User: The target is an HPt domain-containing protein from Gammaproteobacteria: MLTTFSLYNQSTIYTGLPKDDLLMSALNLALLQELREFMEEDVFILVDEFELDTQARLDCLEKAIENKDAETLRTIAHTMKGGAAALGAENLSQHFRGLELRGRDASFQEIEQDFSNAKRCFAEAMRQIRGWLAQPL

The starting binder is a nanobody, numbered sequentially along its chain: EVQLVESGGGLVQPGRSLTLSCAASGFTISGLFSGWYRQAPGKQRELVAAIYNEYIFYADSVKGRFTISRDNAKNSIYLQMNSLRPEDTALYYCAAFPVGDIADTYWGQGTQVTVSS

Modelled complex:
């Protein structure tokens, strides 16, 4: 139980505050609801695949940043931006757009903060999406 | 190259019709979730119509006025938009993605539809 709680990041322990409202408003819930009603149980498959794919690409982004590989950074971030937008994760999509622009401009100064913010946004977006899906229609 | 290309947008008067086309190249669109989204200035993107398996979706705001179709031989989807209203003014995007597999979402660049008297 405590191990599972800590898996969701210590900063989320206080998630009943305005920060949660900002993160919840960053999801396009109307789009998610439309997808869920249309796709029924297949929306869970879509979310599972999105999570797995995004995590794998975050690992690739980390390597591209370490190697200062601007083209790989741009290309992978571009794909992640599109996938997040399709699922209604609008704030997450904007974080990936920021990383895409970094790759376009070959701008690596303090990029670790941008990358850390994108990872945190991804974890929070997944928590919110899965919490919302756990509710009955 | 892999891409979706939208066409058919334009400026029309209320009550008129337009047909949007979305041609896929570099991949096969059949078997994917595929559909039309739109986004008006200052608003969130919304799903307008989609095809997934044998099922078709329409947003409530367009039911009875819009018809989505897919032509697998032309690797394309279409949106027939009848009885257009000023509220339909938006940038229209087609998108497609595999469900239940490793997903890359394909997005078009968008085609503008403006409904104005």
């Amino acid at each position: 139980m405590l191990t599972t709680f800590s898996l969701y990041n210590q900063s989320t322990i206080y998630t009943g505050l305005p920060k949660d409202d900002l993160l919840m408003s960053a999801l396009n819930l109307a789009l998610l609801q439309e997808l869920r009603e249309f796709m029924e149980e297949d929306v869970f498959i879509l979310v599972d695949e999105f999570e797995l794919d995004t995590q794998a690409r975050l690992d690739c982004l980390e390597k591209a940043i370490e190697n200062k590989d601007a083209e790989t950074l741009r290309t992978i971030a571009h794909t992640m931006k599109g996938g997040a937008a399709a699922l209604g994760a609008e704030n997450l999509s904007q974080h990936f757009r920021g990383l895409e622009l970094r790759g376009r401009d070959a701008s690596f100064q303090e990029i670790e903060q941008d990358f850390s913010n994108a990872k945190r946004c991804f974890a929070e977006a997944m928590r919110q999406i899965r919490g919302w899906l756990a509710q009955p229609l | 190259e892999v891409q979706l290309v939208e066409s058919g947008g334009g400026l029309v008067q209320p009550g008129r019709s337009l047909t949007l086309s979305c041609a896929a190249s570099g991949f096969t669109i059949s078997g994917l979730f595929s559909g039309w989204y739109r986004q008006a200035p200052g608003k969130q993107r919304e799903l307008v119509a989609a095809i997934y398996n044998e099922y078709i979706f329409y947003a409530d705001s367009v039911k009875g006025r819009f018809t989505i179709s897919r032509d697998n031989a032309k690797n394309s989807i279409y949106l027939q938009m009848n009885s257009l209203r000023p509220e339909d003014t938006a940038l229209y995007y087609c998108a497609a993605f595999p469900v239940g597999d490793i997903a890359d979402t394909y997005w078009g660049q968008g085609t503008q539809v403006t409904v104005s008297s």

Where does it sit?

Expert: Mostly against helices. Its CDR1 and CDR2 loops surround target Phe38, while CDR3 reaches a hydrophobic patch around target Leu46 and Ala86. All structures and binding effects here are computed, with no experimental test.

User: What do Tyr52Phe and Val99Leu do?

Expert: Tyr52 touches target Phe38 and Met39 and hydrogen-bonds to Asp42; Val99 also meets target Met39. Predicted affinity falls sharply. No reliable pose emerges to explain why, and the start remains the incumbent, the design to beat.

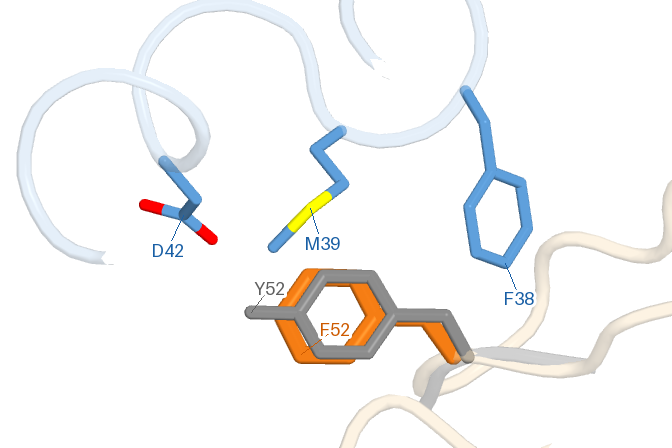
Tyr52Phe beside target Phe38, Met39 and Asp42, with the old side chain gray, the new orange and target residues blue. Dashes in these pictures mark polar contacts in a single prediction; only those that persist from model to model count as bonds in the text.

User: And Ala50Leu with Phe57Glu?

Expert: Both original residues rest on target Phe38, and Phe57 also on target Glu34. This mutant is a far poorer predicted binder. Its placement is uncertain, so crowding and charge repulsion are only guesses.

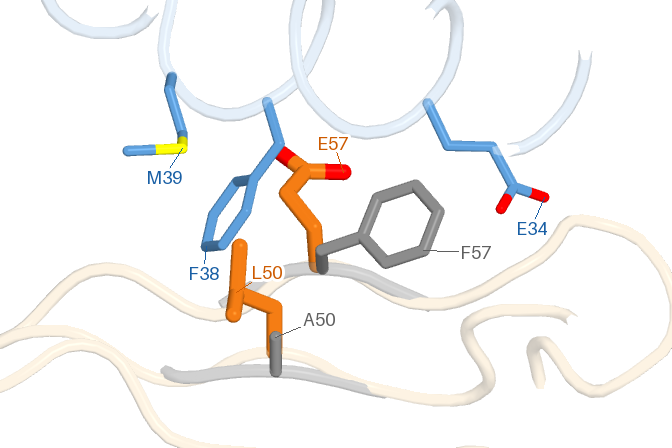
Phe57Glu and Ala50Leu, laid onto the earlier pose, near target Glu34, Phe38 and Met39.

User: What about Gly100Arg and Asp104Gln?

Expert: Gly100 grazes target Ile45 and Glu49, while Asp104 forms a salt bridge with target Arg57. Predicted affinity rises, making this the incumbent. Arg100 lies against Ile45 and pairs with Glu49, which may outweigh the bridge Gln104 gives up.

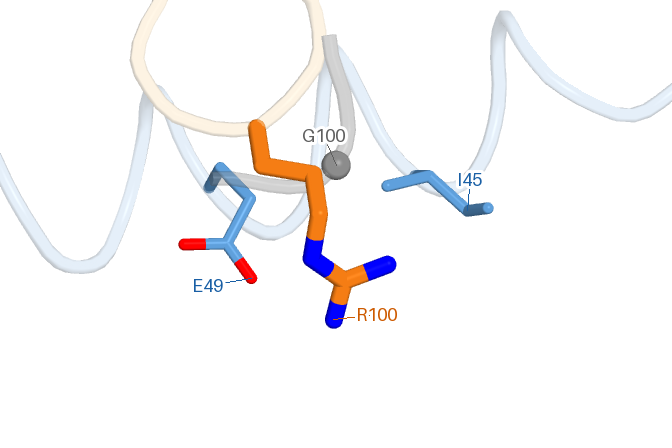
Gly100Arg beside target Ile45 and Glu49.

User: Tyr52Gly with Ile102Leu?

Expert: Tyr52 meets target Phe38, Met39 and Asp42; Ile102 nestles among target Leu46, Phe50, Ala86 and Leu87. The pair is predicted to be very harmful. There is no dependable pose, though losing a ring and reshaping a hydrophobic contact could both cost packing.

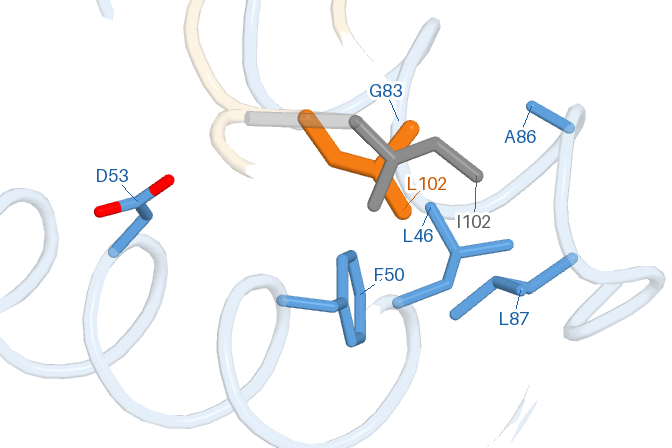
Ile102Leu among target Leu46, Phe50, Ala86 and Leu87.

User: How do Phe33Trp and Ile51Met fare?

Expert: Phe33 sits against target Leu35, Phe38 and Met39, and Ile51 brushes that same Phe38. The mutant is a poorer predicted binder. Both positions keep their partners, so the contacts leave this unexplained.

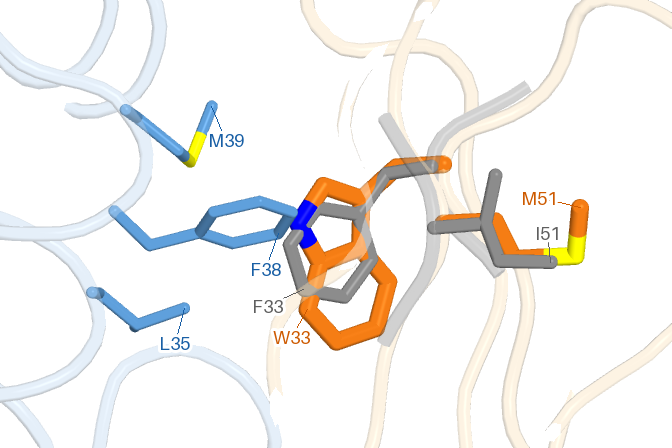
Phe33Trp and Ile51Met near target Leu35, Phe38 and Met39.

User: Gly31Asn with Tyr55Lys?

Expert: Gly31 has no lasting contact, and Tyr55 leans on target Phe38. This is a better predicted binder and becomes the incumbent. Lys55 keeps that contact and adds a salt bridge to target Glu40, the likelier contribution since Asn31 stays unengaged.

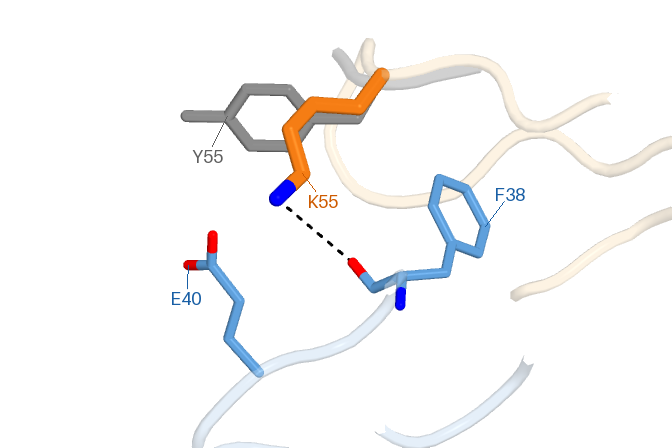
Tyr55Lys beside target Phe38 and Glu40.

User: What happens with Ile102Tyr and Thr105Phe?

Expert: Ile102 occupies the hydrophobic patch, and Thr105 touches target Ala86. Predicted affinity is about level, so the incumbent stays. The pose shifts: Tyr102 leaves the patch while Phe105 reaches target Leu46, Phe50 and Gly83, perhaps compensating.

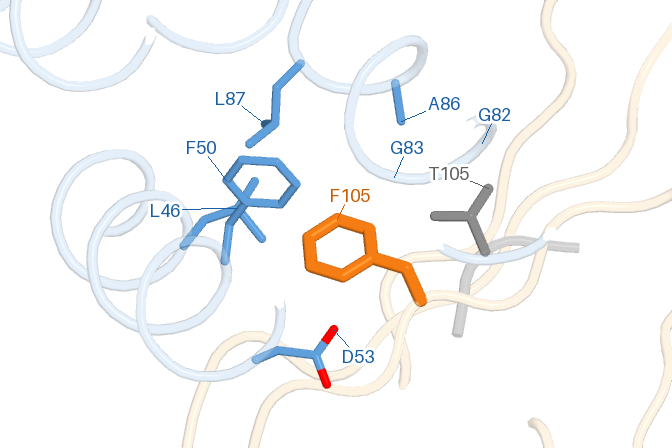
Thr105Phe near target Leu46, Phe50, Gly83 and Ala86.

User: Lys55Leu and Ala59Asp?

Expert: Lys55 engages target Phe38 and Glu40; Ala59 just reaches target Glu34. The swaps are predicted to destabilize the complex. Leu55 loses the salt bridge and Asp59 puts negative charge near Glu34, either of which could hurt.

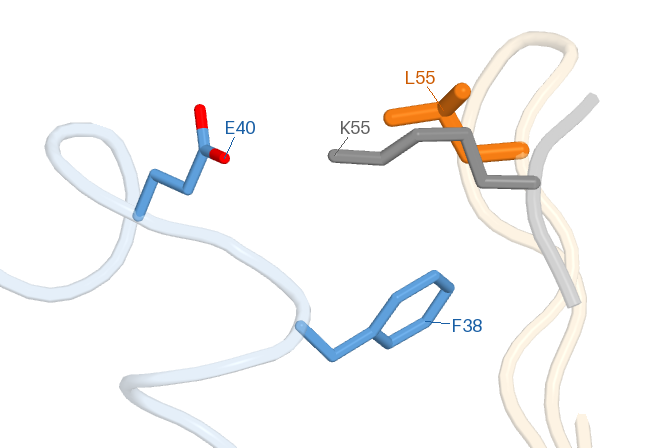
Lys55Leu beside target Phe38 and Glu40.

User: How about Phe33Met with Ala103Tyr?

Expert: Phe33 spans target Leu35, Phe38 and Met39, while Ala103 meets target Asp53 and Arg57. Predicted affinity falls steeply. Tyr103 adds hydrogen bonds, but Met33 retains only target Phe38. Lost aromatic packing or excess bulk at 103 may be responsible.

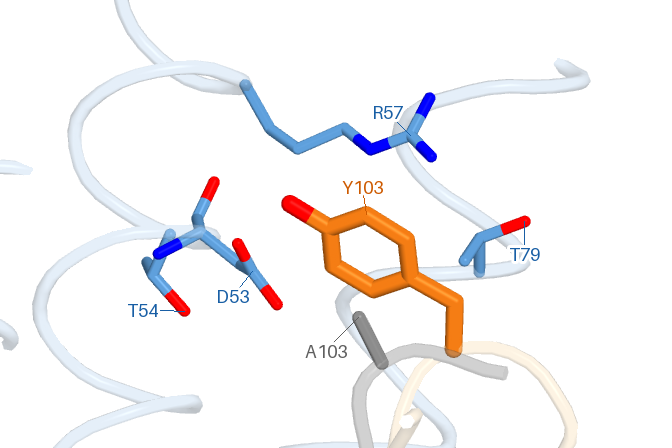
Ala103Tyr near target Asp53, Arg57 and Thr79.

User: Phe57Tyr and Ala59Leu?

Expert: Phe57 covers target Glu34 and Phe38, with Ala59 skimming the former. These swaps are predicted to be harmless, without displacing the incumbent. Leu59 makes no stable contact, and Tyr57 hydrogen-bonds to Glu34, possibly just replacing a bond to water.

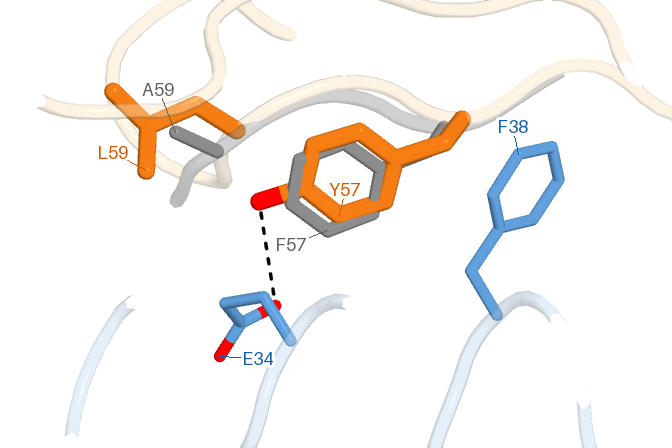
Phe57Tyr and Ala59Leu near target Glu34 and Phe38.

User: What of Phe57Arg with Phe97Ile?

Expert: Phe57 has those same partners, and Phe97 contacts target Leu46 and Ala86. The result is a poorer predicted binder. The new arginine bridges to target Glu34 and Glu37, but Ile97 loses Leu46, suggesting that charge pairs do not repay the loss of these rings.

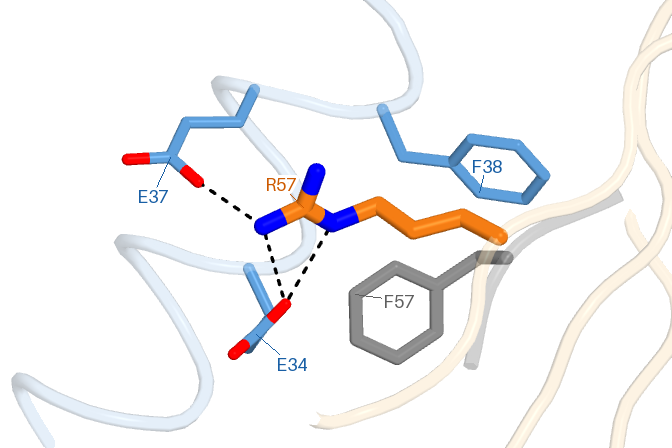
Phe57Arg beside target Glu34, Glu37 and Phe38.

User: Ala103Ser and Gln104Asp?

Expert: Ala103 rests on target Asp53 and Arg57; Gln104 lightly touches target Arg57 and Thr79. Predicted affinity hardly moves, and neither swap is kept. Asp104 restores its salt bridge, perhaps offset by looser packing at Ser103.

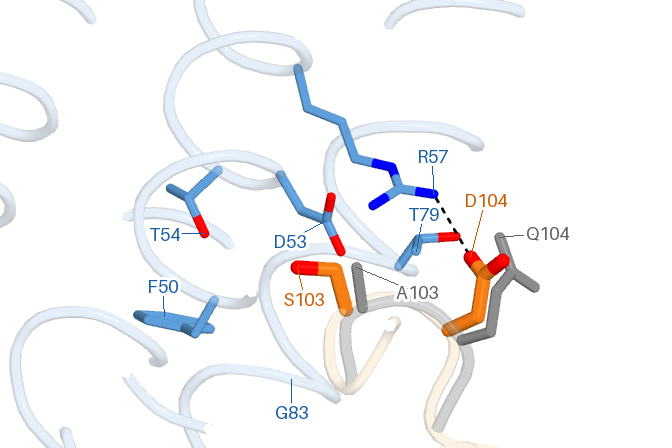
Ala103Ser and Gln104Asp near target Asp53, Arg57 and Thr79.

User: And Pro98Gly with Asp101Arg?

Expert: Pro98 has no regular partner, and Asp101 sits near the like-charged target Asp53. The predicted effect is neutral, leaving the incumbent in place. Arg101 removes the repulsion but finds no steady partner, and glycine's flexibility may cancel any benefit.

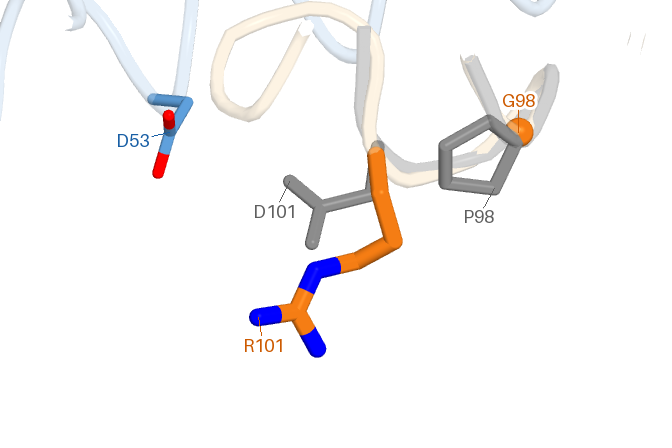
Asp101Arg and Pro98Gly with target Asp53.

User: Tyr52Glu with Asp101Arg?

Expert: Tyr52 still contacts target Phe38, Met39 and Asp42, and Asp101 still faces target Asp53. The pair is predicted to stabilize the complex and becomes the incumbent. Glu52 keeps only target Phe38, while Arg101 now forms a salt bridge with Asp53. Turning repulsion into attraction plausibly helps, though neither swap is isolated.

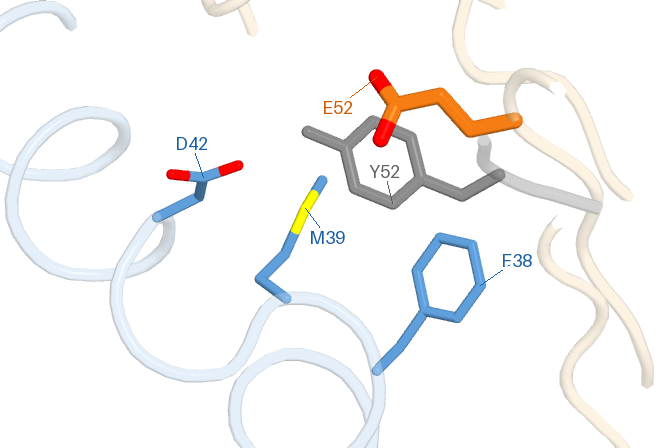
Tyr52Glu beside target Phe38, Met39 and Asp42.

User: What do Phe97Ser and Arg100Leu do?

Expert: Phe97 now lies against target Met39 and Leu46, and Arg100 against target Ile45. This is a much poorer predicted binder. Leu100 moves to target Asp42 and Ser97 loses steady contact, probably leaving hydrophobic surface uncovered.

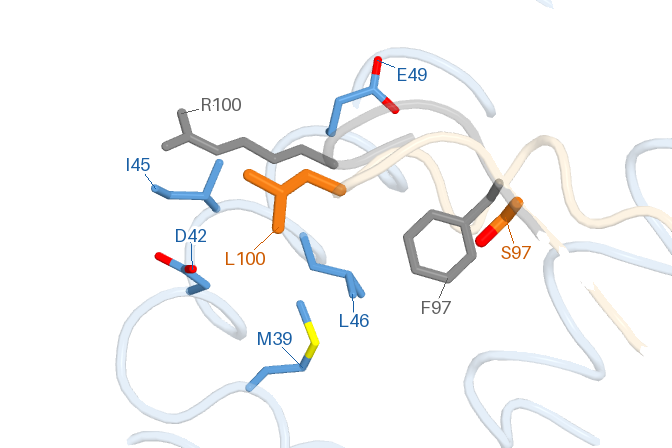
Arg100Leu and Phe97Ser near target Met39, Asp42, Ile45 and Leu46.

User: Lys55Phe and Ile102Pro?

Expert: Lys55 bonds to target Glu40 and the backbone of Phe38, while Ile102 fills the hydrophobic patch. The swaps are predicted to be strongly harmful. Phe55 forfeits both polar bonds and Pro102 loses target Ala86 and Leu87; both losses may matter.

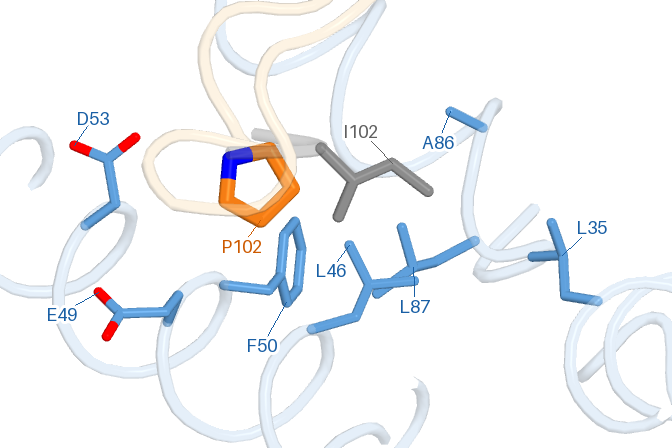
Ile102Pro among target Leu46, Phe50, Ala86 and Leu87.

User: How about Arg100Tyr with Arg101Tyr?

Expert: Arg100 touches target Ile45, and Arg101 pairs with target Asp53. Predicted affinity falls. Tyr100 gains a hydrogen bond to target Asp42, but the salt bridge at 101 disappears, suggesting this acidic stretch prefers positive partners.

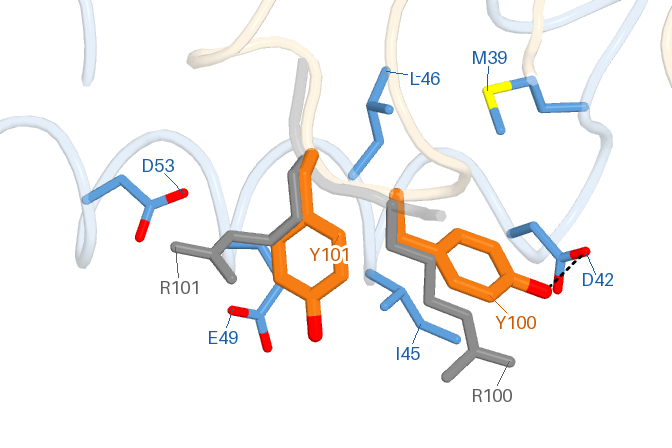
Arg100Tyr and Arg101Tyr near target Asp42, Ile45, Glu49 and Asp53.

User: Glu52Arg and Arg101Ser?

Expert: Glu52 rests on target Phe38, with Arg101 bridging to target Asp53. The pair is predicted to destabilize the complex greatly. Arg52 gains a salt bridge to target Asp42, while Ser101 scarcely reaches Asp53, hinting that the two bridges are not interchangeable.

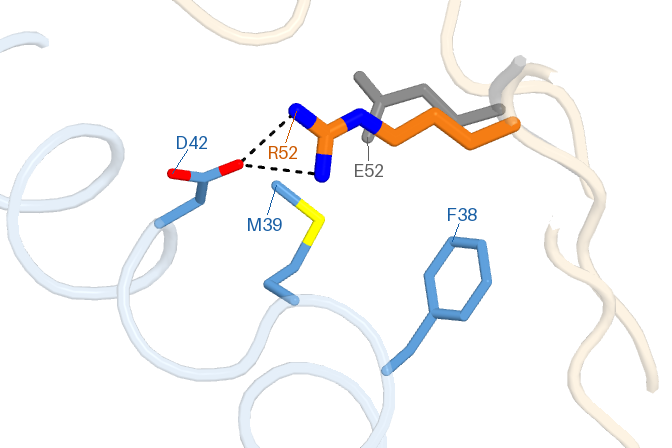
Glu52Arg beside target Phe38, Met39 and Asp42.

User: Which design ranks highest?

Expert: The incumbent carrying Gly31Asn, Tyr52Glu, Tyr55Lys, Gly100Arg, Asp101Arg and Asp104Gln, a far better predicted binder than the start: EVQLVESGGGLVQPGRSLTLSCAASGFTISNLFSGWYRQAPGKQRELVAAIENEKIFYADSVKGRFTISRDNAKNSIYLQMNSLRPEDTALYYCAAFPVRRIAQTYWGQGTQVTVSS

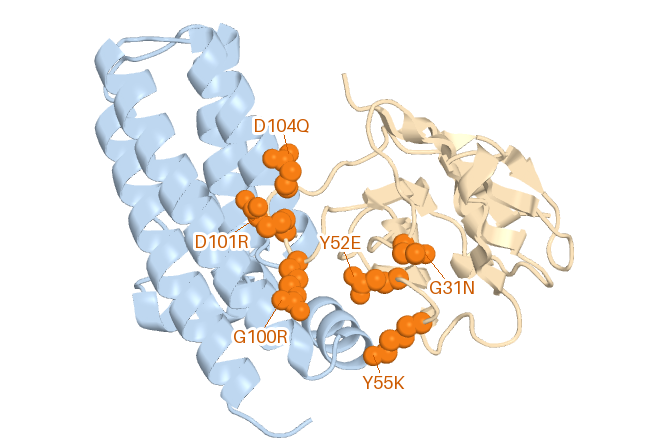
The final complex, target pale blue and binder pale orange, with side chains that differ from the start as orange spheres.

User: What does this target want from a binder?

Expert: The predictions favor a hydrophobic center with positive charges around it, although paired swaps make each position's role an inference. Binder Phe33 and an aromatic ring at 57 cover target Phe38. Binder Phe97 and Ile102 cover the patch around target Leu46, and binder Trp107, never varied, rests beside target Gly82 and Ala86.

At the rim, they favor Lys55 for target Glu40, Arg101 for target Asp53, and Arg100 along target Ile45. A small residue seems safest at 103, while 104 accommodates glutamine or aspartate. Position 52 is unresolved, since glutamate appears only alongside Arg101.

They argue against resizing Phe33, shrinking Phe97, putting proline at 102, removing the rim's positive charges or adding acids near target Glu34. An extra hydrogen bond or salt bridge is no assurance of higher predicted affinity when central packing is lost.